# Minibinder mutations against a putative Anaerotruncus nitroreductase

Target, a putative nitroreductase TM1586 domain-containing protein from unclassified Anaerotruncus: MTDLEAIERRVSRRAYRPEPLEPEQVQALELLARQCSRDAELNIRLVQDDPAAFRSLRRSYGMFSGVRHYFAMAGSSADLCLNEKVGYYGEKLVLEATKLGLGTCWVGGTFDRKRCAVQPAAGEELVCLIVAGKPATGEAAGKERLVYRLAHRSAKPVEQMYEAASQPPEWFLEGMWAVQKAPSGFNRQPVRFTWANGEATAQVPDYATHQSIDLGIAKLHFELAAERGQWGVGNGAAFRR

Starting binder, 76 residues: MSLREEIYDYYLRLQYENEDDGNSEETRRFKASADDLYRQFMRILDNKGLSEEEKMEEFQDAFERFLRQFNMTDWS

This is the structural model for those sequences.
Amino acid sequence: MTDLEAIERRVSRRAYRPEPLEPEQVQALELLARQCSRDAELNIRLVQDDPAAFRSLRRSYGMFSGVRHYFAMAGSSADLCLNEKVGYYGEKLVLEATKLGLGTCWVGGTFDRKRCAVQPAAGEELVCLIVAGKPATGEAAGKERLVYRLAHRSAKPVEQMYEAASQPPEWFLEGMWAVQKAPSGFNRQPVRFTWANGEATAQVPDYATHQSIDLGIAKLHFELAAERGQWGVGNGAAFRR
Amino acid sequence: MSLREEIYDYYLRLQYENEDDGNSEETRRFKASADDLYRQFMRILDNKGLSEEEKMEEFQDAFERFLRQFNMTDWS
């Protein structure tokens, strides 16, 4: 499965079979998590078999079932771009898990922080979790049917996601198709792209909120589809080919 | 299962599958919010002036407001 196929296939899943991950899946995901932690100066951990973080239905709003495994996304509380880096590198883990046949879901507030196996040290922040697991099938999958429909708003047309001073190049438009498929908070797709003066830039209205996670996710999707180039870190940063 | 039945089952999960102390103020606020969400969903479902697409948008808006009451963010 290619990166672009994983981007098309990925959908947030909330009902899981409460079964172990396969050894090959664990090996691939732990390797990638270590690489991402080094590259981003993050502390990413794959936590296996910890259902306690999702035990309270009130804290999960009845949205999750069968969750046992997740990435705990942590980093320095002094990092002004922490959330964006979590979004960018965390989405690498989401797409790898998708290639391995797992379902995923980004989780910001619908887990029990007090019961989570990962507790951040002083100077560290646990930003969010990324659930990963074998998707539920049959009747067990029915537990998420209503929540799935409630959470999956129609995507914005690509043309509404960017502003262009002149006709953008094809690689920019390929990037925007991938951005349209990115997960975002409440599926609101808040990332705004601009093509002007021969340069692509990307920003969110409120970088201090969860929107900075959305920005990082969108930047990764764009990079994978553009095939060449890298975003600068930060709100309003440019894409360099 | 019909959409009406799915909405009712979800409401029952929110009201009765709660592991927390049922007497806490947080739990009472949550259950009251779940009641309100259910009433909103039923008003939307029964609104003959809305297309199916319009109903789904209103369900999604109501659901988002419900989650935001408790500073929760959901990704899709």

The site combined hydrophobic target residues (Y61, M63, L150, F186) with basic ones (R14, R58, K143, R153, R188). The binder met it with three helices and a C-terminal tail, whose W75 lay against target W106, H210 and I213. Binding was never measured: all structures and outcomes here are computational predictions.

## Step 1: R13D + T27V

Swapped into the starting design, R13D + T27V boosted predicted binding. In binder helix 1, R13 had hydrogen-bonded to the backbone of target K143, whereas D13 formed a salt bridge with that lysine. In helix 2, T27 had only grazed target R58, and V27 packed against it. Either could explain the gain, and the pair became the running best.

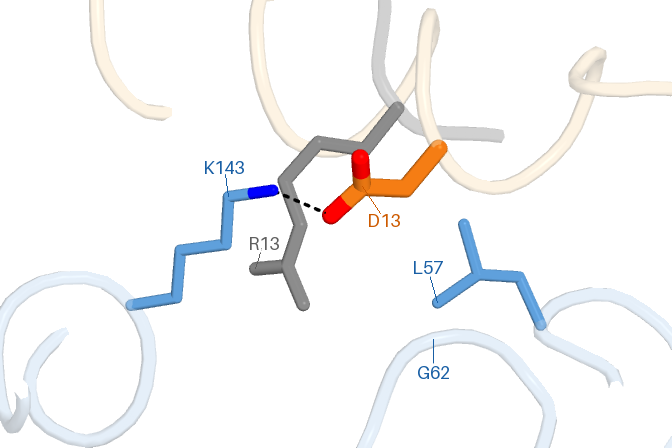
R13D with target L57, G62 and K143; close-ups show the old side chain in gray, the new in orange and target residues in blue. In every panel, a dashed line is a polar contact in that particular model; the text counts only contacts that most of the models share.

## Step 2: M56E

The predicted call for M56E was sharply reduced binding. M56, in binder helix 3, had packed against target R149. Glutamate made no lasting contact, and nearby binder Q60 lost its hold on target R149 and L150. The position apparently needed methionine's greasy length more than an opposite charge.

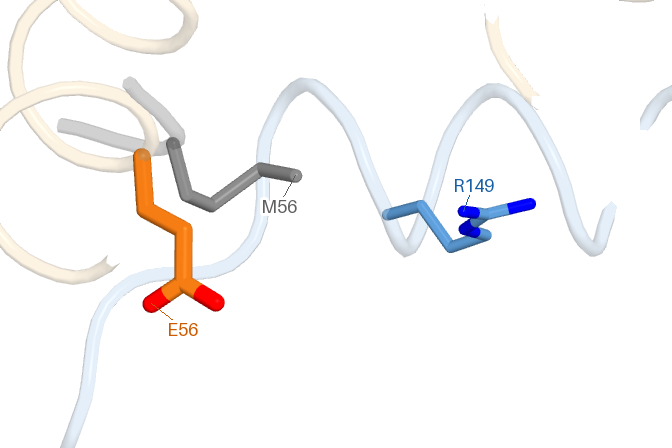
M56E with target R149.

## Step 3: F30L + F41N

F30L + F41N in binder helix 2 was expected to lower affinity greatly. L30 still touched target R58 and Y61, but the small, polar N41 gave up phenylalanine's packing on target L150. That lost hydrophobic contact was a plausible cause, though neither mutation was tested alone.

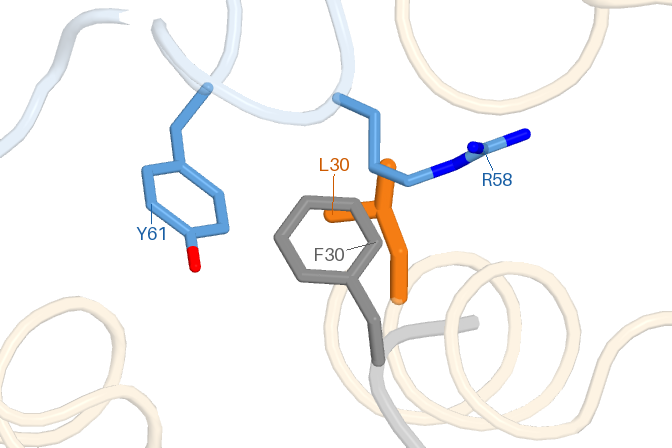
F30L with target R58 and Y61.

## Step 4: F30K

F30K gave a looser predicted binder than the running best. Lysine reached the same target residues, R58 and Y61, but replaced an aromatic ring with a flexible, positive chain beside an arginine, probably a poorer match.

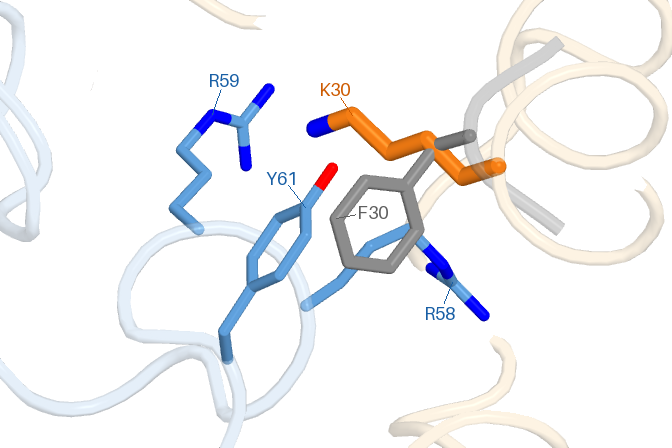
F30K with target R58, R59 and Y61.

## Step 5: R68L

With R68L, the modelled complex seemed more tightly bound. Both side chains packed on target F186 from binder helix 3, and elsewhere binder S76 gained a backbone hydrogen bond with target S184. Removing a positive charge from a helix facing target R153 and R188 may have helped. R68L joined the running best.

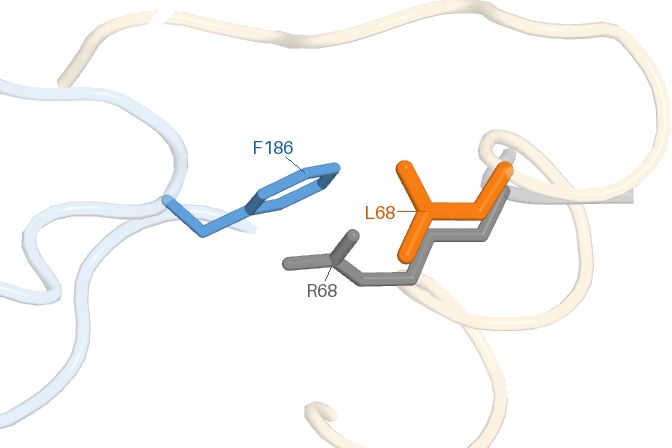
R68L with target F186.

## Step 6: F63Y + S76D

Predicted engagement of the target by the F63Y + S76D variant waned steeply. In binder helix 3, F63 had packed on target M63, L150 and A151. Tyrosine kept only A151 and picked up V147, suggesting that its hydroxyl fitted this hydrophobic patch poorly. At the binder's tip, D76 gained a salt bridge with target R14 but lost serine's packing on A151. The two effects were not separated.

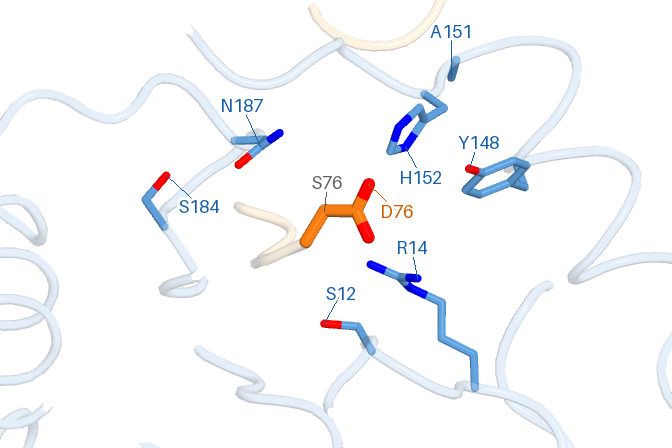
S76D with target S12, R14, Y148, A151, H152, S184 and N187.

## Step 7: F30W

Swapped into the running best, F30W impaired predicted binding. Tryptophan still packed on target R58 and Y61, so those contacts did not explain the drop. With lysine also worse, phenylalanine's particular size and shape may have mattered.

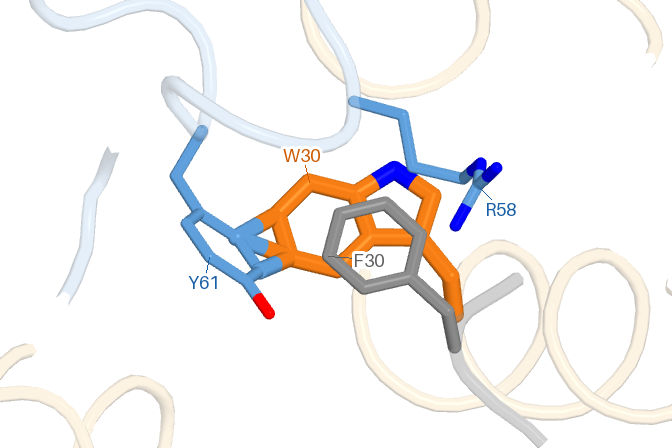
F30W with target R58 and Y61.

## Step 8: E57L + E64R

For E57L + E64R, the predicted call was much weaker binding. Both sat in binder helix 3. E57 had only brushed target R153, and leucine made no stable contact. E64 had formed salt bridges with target R153 and R188, and R64 put a like charge beside them, making repulsion the likelier cause.

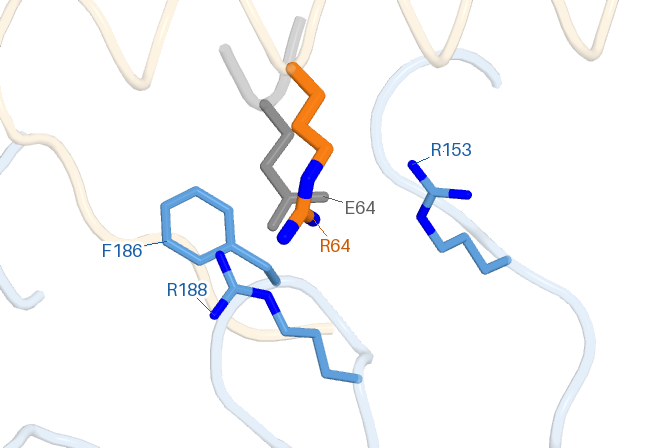
E64R with target R153, F186 and R188.

## Step 9: L68F

L68F was expected to leave affinity essentially intact. Binder F68 lost leucine's contact with target F186, while binder F63 picked one up. This suggested that step 5 owed more to removing arginine than to leucine's packing. L68 stayed.

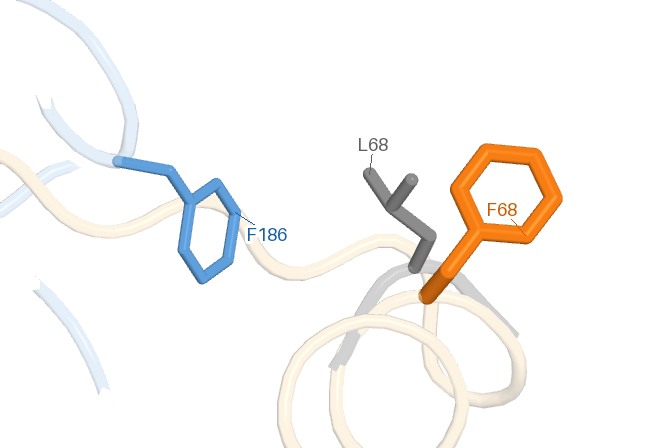
L68F with target F186.

## Step 10: M72A + D74V

M72A + D74V, both in the binder's tail, gave a tighter predicted binder than the running best. A72 kept methionine's contact with target Y61 but left G109 and T110. V74 gave up aspartate's salt bridge with target R14, retained the M63 contact and the backbone hydrogen bond with F186, and added packing on A151 and F186. Binder T73 also gained a backbone hydrogen bond with target G108. Hydrophobic fit may have outweighed the lost charge pair, but the credit belonged to both mutations together, and both were kept.

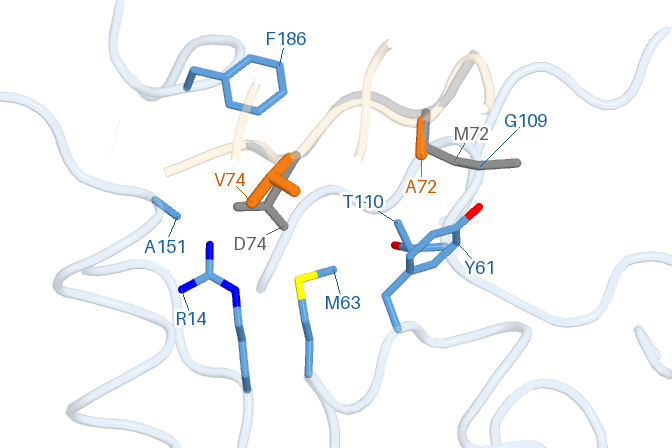
D74V and M72A with target R14, Y61, M63, G109, T110, A151 and F186.

## Step 11: T73V

With T73V, the modelled complex seemed about as tightly bound. Similar in shape to threonine, valine preserved the tail's packing on target F186 and H210 and its backbone hydrogen bond with G108. The hydroxyl appeared dispensable, but T73 stayed.

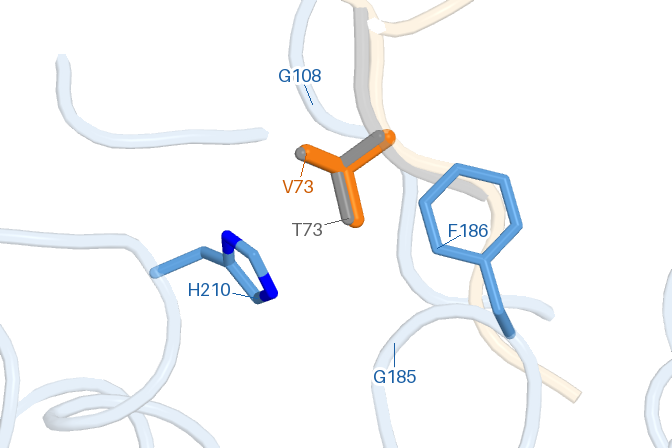
T73V with target G108, G185, F186 and H210.

## Step 12: D20E + E53A

Predicted engagement by the D20E + E53A variant persisted roughly unchanged. In the loop after binder helix 1, either acid formed a salt bridge with target R115. Position 53, in helix 3, had no regular target contact before or after. Neither mutation was kept.

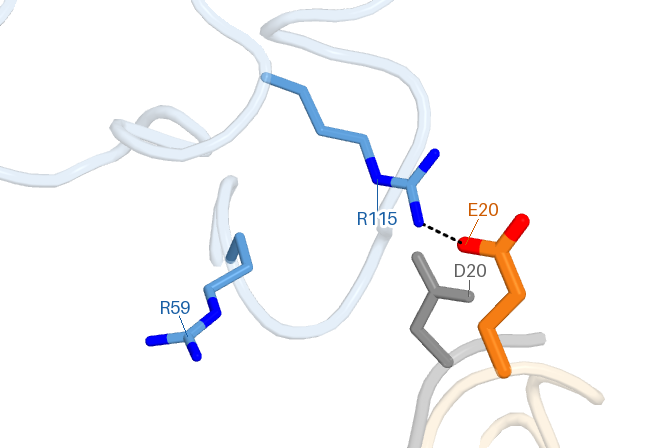
D20E with target R59 and R115.

## Step 13: D13N + E64H

Swapped into the running best, D13N + E64H weakened predicted binding. Binder N13 still touched target L57 but lost the salt bridge with K143. H64 kept its packing on target F186 but lost the bridges with R153 and R188. Shedding acids opposite basic residues probably caused the drop, though each mutation's share was unknown.

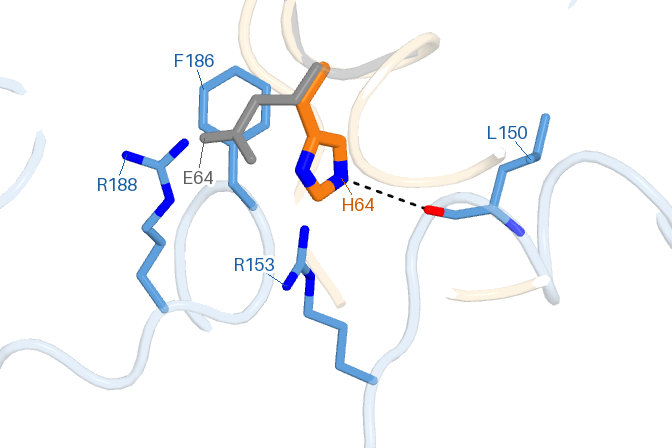
E64H with target L150, R153, F186 and R188.

## Step 14: D20E

For D20E alone, the predicted call was no real change in binding. The salt bridge with target R115 survived, so the binder loop seemed able to absorb the longer side chain. D20 stayed.

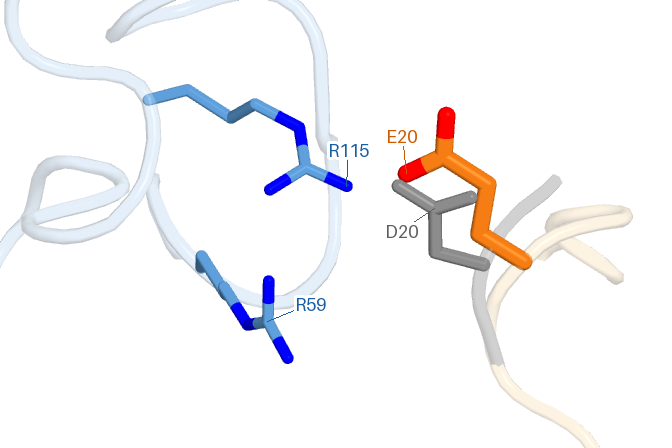
D20E with target R59 and R115.

## Step 15: D9S + T73V

D9S + T73V was expected to leave affinity about where it was. In binder helix 1, S9 replaced a salt bridge to target K143 with a hydrogen bond, perhaps tolerated because binder D13 still supplied an acid there. V73 again matched threonine's contacts. The pair was not adopted.

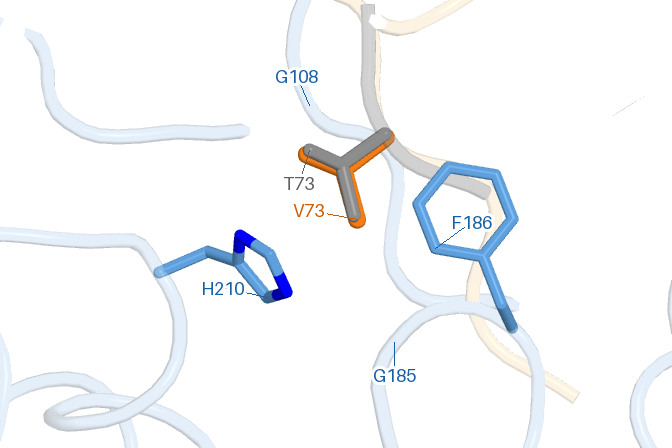
T73V with target G108, G185, F186 and H210.

## R13D + T27V + R68L + M72A + D74V

The best design overall carried these mutations, from steps 1, 5 and 10. It was predicted to bind far better than the start, with a confidently modelled interface.

Final binder: MSLREEIYDYYLDLQYENEDDGNSEEVRRFKASADDLYRQFMRILDNKGLSEEEKMEEFQDAFERFLLQFNATVWS

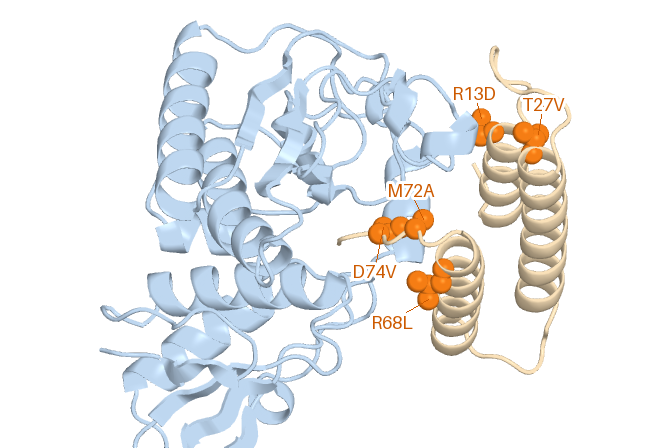
The final complex, with the target pale blue, the binder pale orange and side chains that differ from the start as orange spheres.

## What the target wants

The predictions favored hydrophobic packing supported by well-placed acids. The clearest preferences were binder F30 against target R58 and Y61, and binder M56 against target R149. Paired mutations also pointed to binder F41 and F63 on target L150, and to acids at binder 13 and 64, facing target K143 and the R153/R188 pair. Binder V27, A72 and V74 were favored within their pairs, and position 68 did better with leucine or phenylalanine than arginine. Binder Y10 and W75 made extensive contacts but were never varied, while positions 9, 20, 53 and 73 tolerated the substitutions tried.

The predictions argued against positive charge opposite the target's arginines, replacing F30 with lysine or tryptophan, and making hydrophobic contact residues polar, even when a nearby target arginine seemed to invite an acid.